Designing a minibinder against the regulatory phage protein Cox

A leucine sits at the very tip of the Cox sequence used here, just past a short helix bearing two tryptophans. It marks one edge of the site on this regulatory phage protein that faces our three-helix, 63-residue minibinder.

Target sequence: MIKSDHTGQYPVDAVTIEKFSELIGKTDEAVRLMIKREKLPVVDFKDPNKPNSRVSETWIYLPEFNRIVQEAYFNRPAEERDAWLKWLGL

Starting binder: SIYPIVSFYVRSALDRGLSPDEVRAVVAELRDEIRQAERSGDPRLQQEVAARLAAALGRKLAQ

The predicted pose of the binder on its target:
């Protein structure tokens, strides 16, 4: 079972495209293109308030996104990671 | 670790037009919190502090 980082305040593992756009600093359109190009982990679900709709809503699955970010970071050479952190003052 | 997502948000802010000096200033404002979140090993605290960094960078971009 994948554990959400929001378990203490807000136990939702997925966010809307609008919320995700705010988090990563991109436009909704840019995020939709990333989803279309299969660059983001998503979940689809049907809006329970529209039971007759055949259109699902796409949300970003944060635990897998965070894992992908960690993998990409640690795939860089350690020297580059350390220099980057030093440059940031961390 | 908080550092992967911090690196992601910083690169995103630079790509969107914040100067290196502006990005480093924002990180400096949150440095102690970022380091504390890293030392804690607590994924919830790391997520909260990372979200605060993203918001601070976003406010700079809006100026």
């Amino acid at each position: 079972m994948i554990k959400s980082d929001h378990t203490g305040q807000y136990p939702v593992d997925a966010v809307t495209i609008e919320k995700f756009s705010e988090l990563i600093g991109k436009t909704d359109e840019a995020v939709r293109l990333m989803i279309k190009r299969e660059k983001l982990p998503v979940v689809d679900f049907k809006d329970p308030n529209k039971p007759n709709s055949r259109v699902s809503e796409t949300w970003i699955y944060l635990p897998e996104f965070n894992r992908i970010v960690q993998e990409a970071y640690f795939n860089r050479p350690a020297e580059e990671r350390d220099a980057w952190l030093k440059w940031l003052g961390l | 670790s908080i550092y992967p997502i911090v690196s992601f948000y910083v690169r995103s802010a630079l790509d969107r037009g914040l100067s290196p000096d502006e990005v480093r200033a924002v990180v400096a404002e949150l440095r102690d919190e970022i380091r504390q979140a890293e030392r804690s090993g607590d994924p919830r605290l790391q997520q909260e502090v990372a979200a605060r960094l993203a918001a601070a960078l976003g406010r700079k971009l809006a100026q």

All structures and effects described here are computed from models of the binding interface, and none is measured. Each mutant is built on, and compared with, the best design so far, called the reference.

1. Problem: I need a binder at least as good as the starting design. Does p.Ser1Asn + p.Arg16Lys + p.Gln47Ile clear that bar? Solution: No, it is predicted to fall short. In the reference, Arg16 on the binder's first helix hydrogen-bonds to the backbone of target Gly25, while Ser1 and Gln47 only graze the target. The shorter lysine might miss that bond, but the mutant cannot be placed reliably, and no single replacement can be blamed.

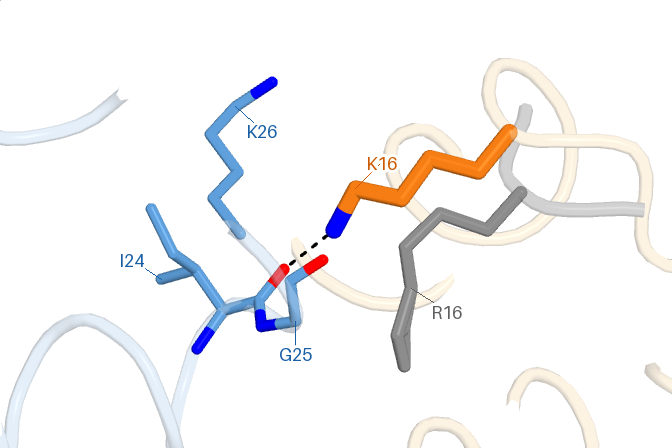
The p.Arg16Lys site, with the old side chain gray, the new one orange, and target Ile24, Gly25 and Lys26 blue. Here and below, any dashes link polar atoms that lie close in one sampled model; only those that persist from model to model count as bonds in the text.

2. Problem: Is p.Ile34Tyr deleterious to binding? Solution: Yes, the predicted loss is large. Ile34, on the binder's second helix, rests against the target's terminal Leu90. With tyrosine there, no dependable bound arrangement emerges. The long ring may be too bulky for a spot where two aliphatic side chains meet.

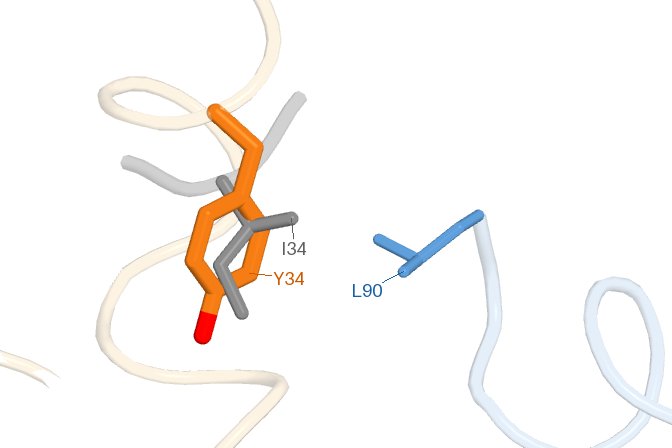
The p.Ile34Tyr replacement beside target Leu90.

3. Problem: Relative to the reference, would p.Pro20Val be expected to raise or lower binding? Solution: Lower it, most likely. Pro20 lies against target Trp87 at the start of the binder's second helix. The mutant's placement is uncertain, but proline suits both helix starts and aromatic faces, so valine may give up either advantage.

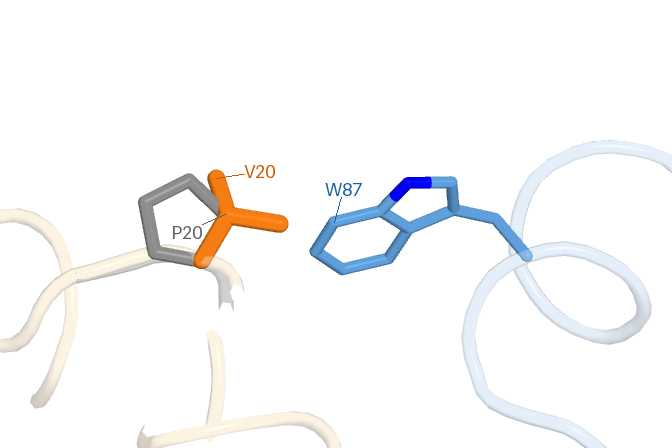
The p.Pro20Val mutant laid onto the reference pose, near target Trp87.

4. Problem: What consequence does p.Ala51Ser have for binding? Solution: Essentially none is predicted, and the reference stays. Ala51, on the binder's third helix, has no consistent partner, and serine merely brushes target Leu23. There seems to be room for either small side chain.

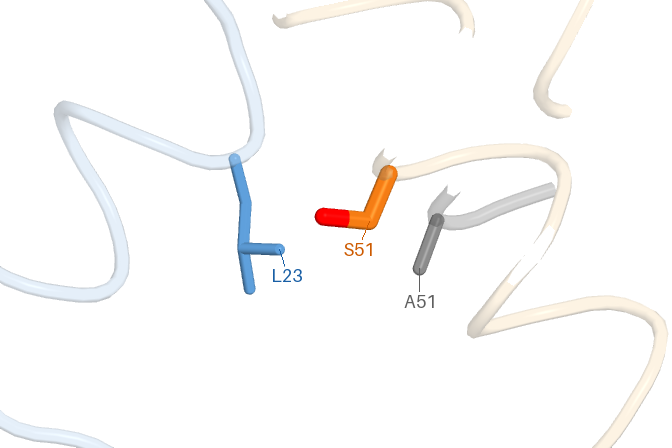
The p.Ala51Ser replacement beside target Leu23.

5. Problem: Does p.Tyr3Val + p.Leu14Val + p.Ile34Arg at least match the reference? Solution: No, its predicted binding falls far short. In the reference, binder Tyr3 covers target Leu85 and Leu90, Ile34 also meets that Leu90, and Leu14 skims target Trp84. The mutant yields no trustworthy complex. Shrinking one partner of the terminal leucine and charging another plausibly spoils a hydrophobic cluster, though the effects cannot be separated.

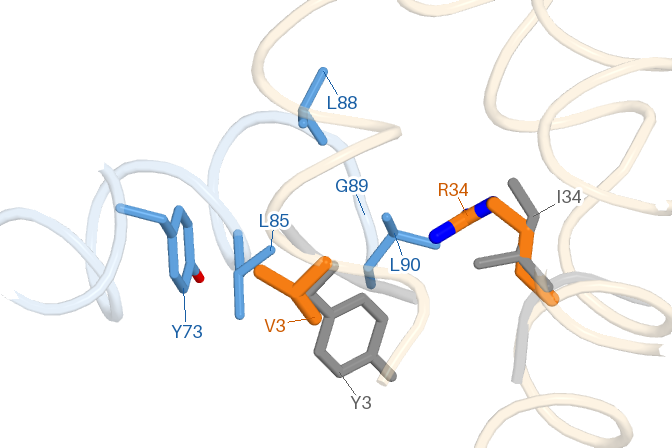
The p.Tyr3Val and p.Ile34Arg replacements laid onto the reference pose, near target Tyr73, Leu85 and Leu90.

6. Problem: Does p.Pro4Ala + p.Arg31Leu + p.Glu48Asp harm binding? Solution: Yes, the prediction is weaker. Binder Pro4 normally nestles among target Val69, Gln70, Tyr73 and Phe74, and Arg31 hydrogen-bonds to the backbone of target Gly89. Binder Glu48 has no regular contact. Alanine offers less surface and leucine's side chain cannot hydrogen-bond, so either could matter, but how this mutant sits is unresolved.

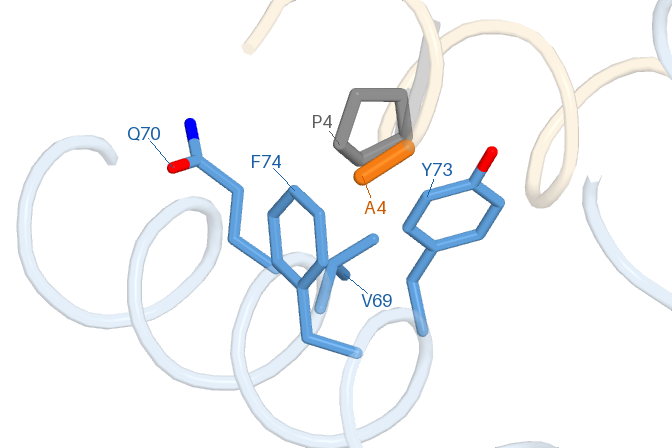
The p.Pro4Ala replacement among target Val69, Gln70, Tyr73 and Phe74.

7. Problem: Should p.Val10Phe raise or lower binding? Solution: Neither; predicted binding is about the same, so valine stays. Both side chains reach from the first helix to target Trp84 and Leu88. The larger ring finds no new partner, and binder Arg24 loses its hydrogen bond to the backbone of target Trp87, perhaps offsetting any benefit of extra bulk.

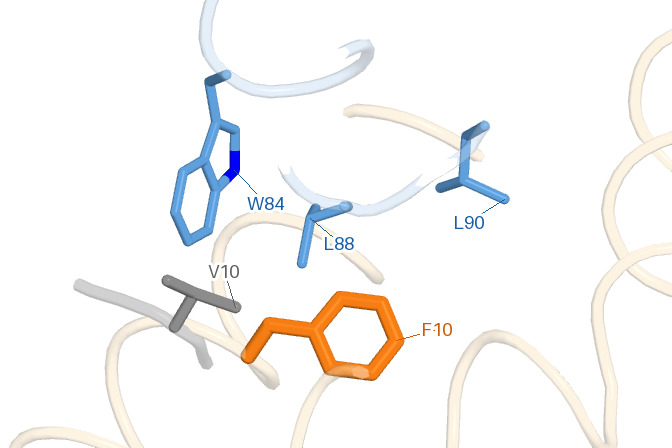
The p.Val10Phe replacement with target Trp84, Leu88 and Leu90.

8. Problem: What does p.Tyr3Ser do to binding? Solution: Predicted binding becomes much weaker, and the model finds no convincing placement. Serine is small and polar, probably unable to cover target Leu85 and Leu90 as the tyrosine ring does. Because this replacement comes alone, it points directly to the importance of binder position 3.

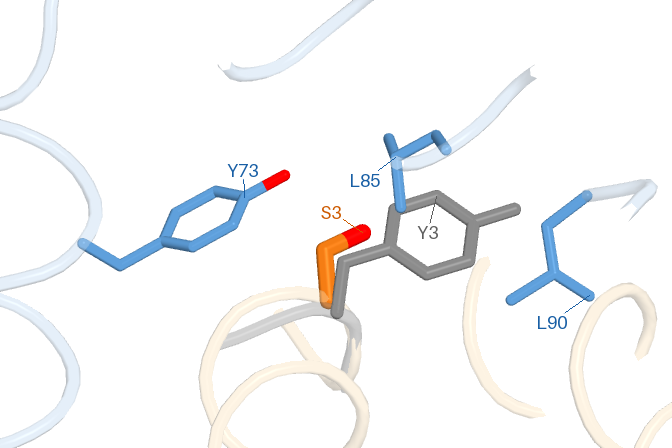
The p.Tyr3Ser mutant laid onto the reference pose, near target Tyr73, Leu85 and Leu90.

9. Problem: Is p.Ile5Tyr + p.Val10Thr + p.Ala51Ser at least as good as the reference? Solution: Yes, it is predicted to surpass it, and becomes the new reference. Binder Tyr5 keeps isoleucine's contact with target Val69 and extends to Asn66. Thr10 stays against target Leu88 and hydrogen-bonds to target Trp84, while binder Ser7 loses its bond to that tryptophan. Binder Ser51 has no lasting contact and is neutral alone, so the gain probably comes from one or both first-helix replacements.

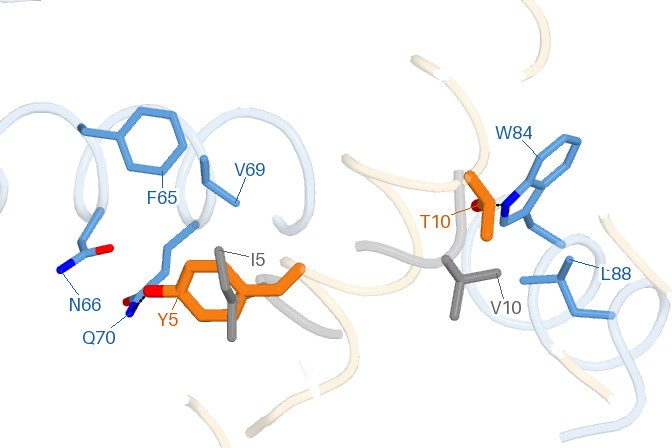
The p.Ile5Tyr and p.Val10Thr replacements with target Asn66, Val69, Trp84 and Leu88.

10. Problem: Is p.Tyr3Phe + p.Arg11His + p.Leu14Gly deleterious? Solution: No, it is predicted to be neutral, and is not carried forward. Phe3 retains tyrosine's contacts with target Tyr73, Leu85 and Leu90, suggesting that the ring matters more than the hydroxyl. His11 eases a meeting of like charges at target Arg76, while Gly14 lets go of target Trp84. Elsewhere, binder Thr10 gains packing against that tryptophan, but Pro4 and Arg35 lose target Phe74 and Leu90, respectively. Gains and losses may cancel.

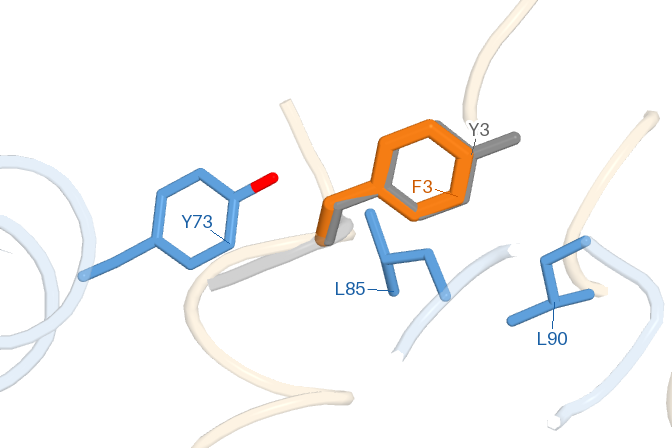
The p.Tyr3Phe replacement with target Tyr73, Leu85 and Leu90.

11. Problem: Would p.Ala55Gln be expected to raise or lower binding? Solution: Raise it, most likely, and this mutant becomes the reference. Ala55, on the binder's third helix, makes no sustained contact, whereas the longer glutamine just reaches target Glu22, Leu23 and Gly25. A polar side chain may suit this edge of the site, although such light contacts explain the gain only partly.

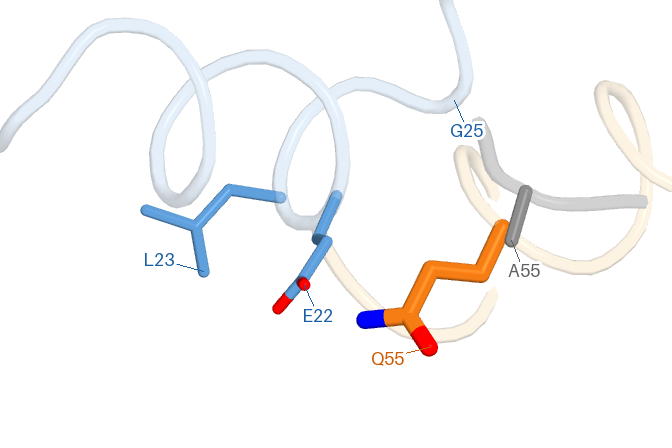
The p.Ala55Gln replacement with target Glu22, Leu23 and Gly25.

12. Problem: What consequence does p.Tyr9Val have? Solution: Computed binding becomes weaker. Tyr9, on the binder's first helix, leans on target Ile24, and valine loses that contact. It is hydrophobic but apparently too short to span the gap.

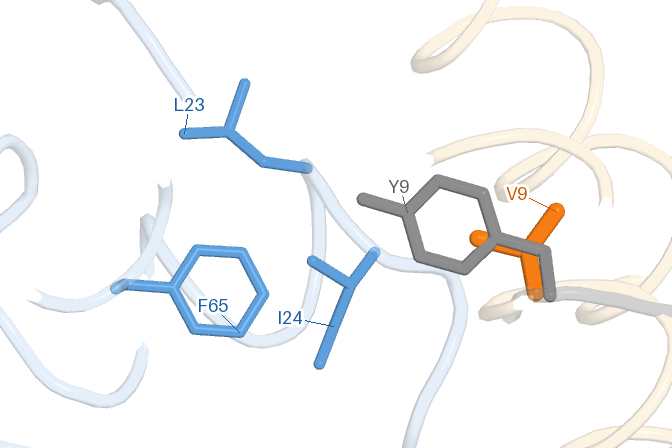
The p.Tyr9Val replacement with target Leu23, Ile24 and Phe65.

13. Problem: Does p.Arg31Glu clear the bar set by the reference? Solution: No, it is predicted to miss by a wide margin. Arg31 hydrogen-bonds to the backbone of target Gly89 and lies along Gly89 and Leu90; glutamate keeps only the leucine contact. Binder Arg24 and Ser51 also lose their bonds to the target backbone, although binder Arg16 no longer crowds target Lys26. The likely cause is that glutamate cannot donate a hydrogen bond to a carbonyl, and its negative charge suits those oxygens poorly.

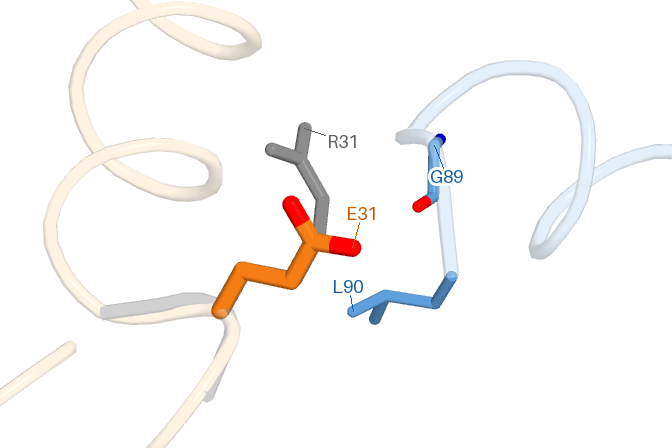
The p.Arg31Glu site near target Gly89 and Leu90, with the reference binder laid onto the mutant's pose.

14. Problem: Is p.Pro4Ala + p.Arg11Gln + p.Ala54Ser harmful to binding? Solution: Yes, according to the prediction. Ala4 loses target Phe74. Gln11 removes the like-charge pairing with target Arg76 but scarcely reaches target Trp84, and Ser54 trades packing against target Ile24 for a backbone hydrogen bond at target Leu23. Binder Ser1 picks up target Gln70 and Phe74, and Ser7 bonds to target Arg76. The new contacts seemingly fail to repay the lost packing, though each replacement's share is unknown.

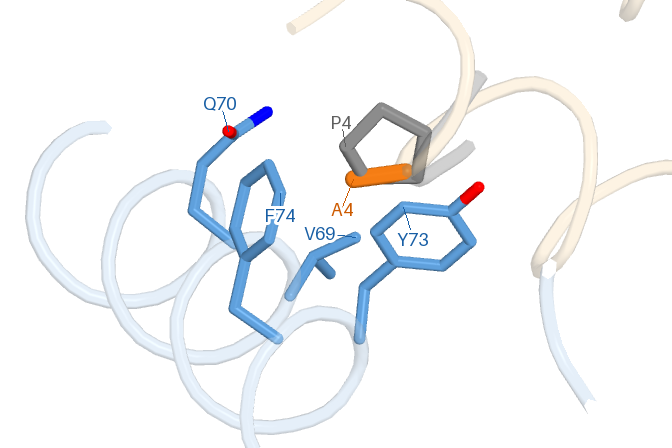
The p.Pro4Ala replacement with target Val69, Gln70, Tyr73 and Phe74.

15. Problem: Which way would p.Pro4Tyr + p.Val23Glu + p.Ala54Trp be expected to move binding? Solution: Sharply down, most likely. In the reference, Pro4 fits against the target helix around Val69, Ala54 meets target Ile24, and Val23 grazes target Leu88. Large rings in two close-fitting spots, plus a charge beside a leucine, could each interfere. With no credible model of the complex, that remains conjecture.

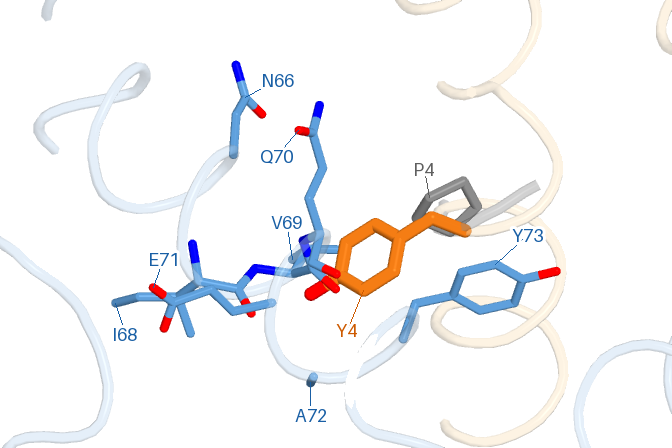
The p.Pro4Tyr replacement laid onto the reference pose, near target Val69, Gln70 and Tyr73.

16. Problem: What effect does p.Arg16Asp have on binding? Solution: Predicted binding becomes stronger, making this the new reference. Before the replacement, binder Arg16 sits close to the similarly positive target Lys26. Aspartate turns that encounter into a salt bridge, which probably explains the gain. The backbone of binder Ser1 also acquires a hydrogen bond to target Gln70.

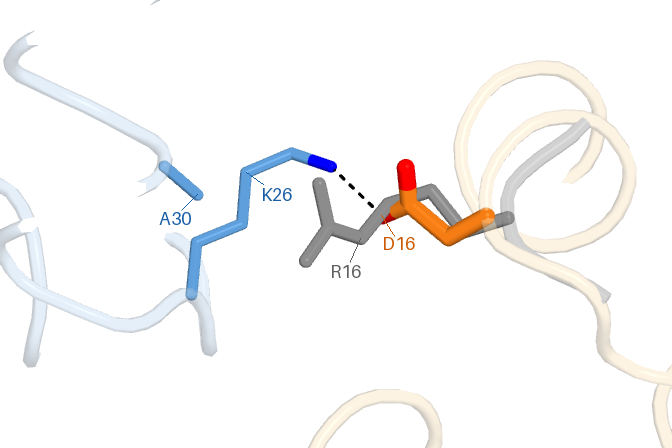
The p.Arg16Asp replacement with target Lys26 and Ala30.

17. Problem: Does p.Val27Leu + p.Arg35Val + p.Ala54Met measure up to the reference? Solution: No, its computed binding is far weaker. On the second helix, Leu27 keeps target Leu88 but loses Leu90, while Val35 forfeits the bond to target Gly89 and hardly reaches Leu90. Met54 adds target Leu23 to its Ile24 contact, yet binder Ser1, Tyr9 and Arg31 all lose contacts. A looser hold on the target's tail is a plausible cause, though no replacement is isolated.

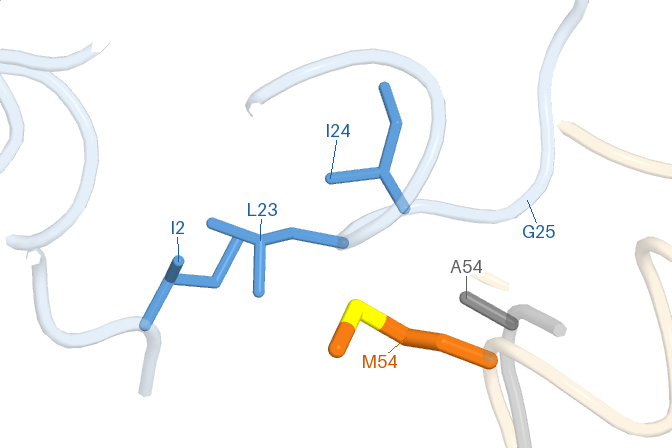
The p.Ala54Met replacement with target Leu23, Ile24 and Gly25.

18. Problem: Is p.Val23Leu deleterious to binding? Solution: No, it is modelled as neutral, and the reference stands. Where binder Val23 only skims target Leu88, leucine settles against both Trp87 and Leu88. Meanwhile binder Tyr3 slips away from target Tyr73, so better local packing may be offset elsewhere.

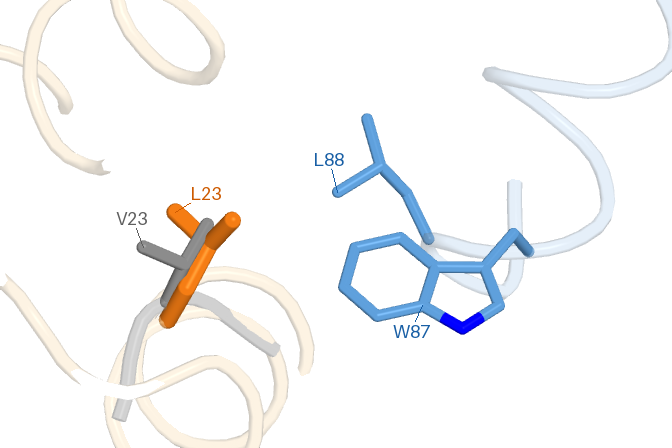
The p.Val23Leu replacement with target Trp87 and Leu88.

19. Problem: Can p.Leu14Asp + p.Ile34Met + p.Gln47Arg at least equal the reference? Solution: No, it is predicted to fall far below. Binder Leu14 and Ile34 normally contact target Trp84 and Leu90, respectively, and Gln47 brushes target Asn66. A charge beside the tryptophan and a more flexible partner for the leucine could both hurt, but the mutant's position is too uncertain to tell.

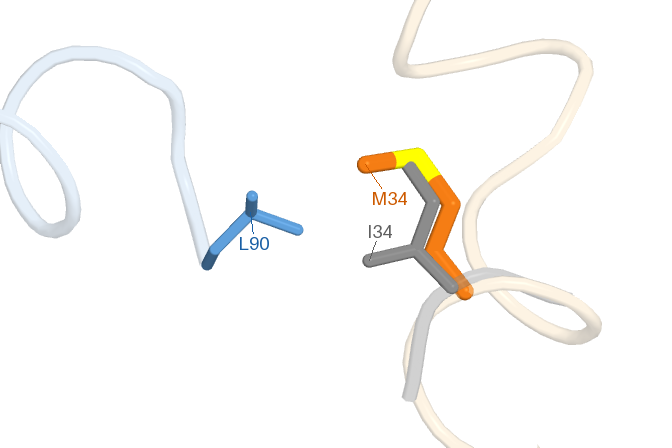
The p.Ile34Met replacement laid onto the reference pose, near target Leu90.

The best design overall is mutant 16, which carries p.Ile5Tyr + p.Val10Thr + p.Arg16Asp + p.Ala51Ser + p.Ala55Gln. Its interface is modelled with confidence, and its predicted binding is far better than that of the start.

Final binder: SIYPYVSFYTRSALDDGLSPDEVRAVVAELRDEIRQAERSGDPRLQQEVASRLAQALGRKLAQ

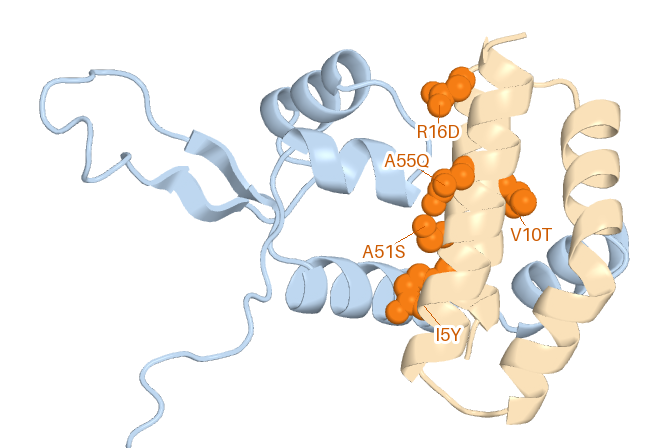
The final complex, with the target pale blue, the binder pale orange, and side chains that differ from the start as orange spheres.

So what does Cox want from a binder? At the target's tail, the predictions favor hydrophobic cover for Leu90, supplied by an aromatic ring at binder position 3 together with Val27 and Ile34. They also favor hydrogen-bond donors facing the target backbone from Trp87 to Gly89. Binder Arg24, Arg31 and Arg35 play that role, with the clearest evidence for Arg31. Nearby, binder Pro20 is preferred against target Trp87.

Along the binder's first helix, the favored pattern is a compact Pro4, a tyrosine at position 9 to reach target Ile24, and an acidic residue at 16 opposite target Lys26. Binder Tyr5 and Thr10 are supported only as a group with Ser51. On the third helix, the predictions prefer glutamine at 55 and, more tentatively, a small alanine at 54.

They argue against a small residue at binder position 3 or 9, a negative charge at 31, and a bulky ring at 34. Extra hydrophobic bulk at 10 or 23 is tolerated, but brings no predicted gain.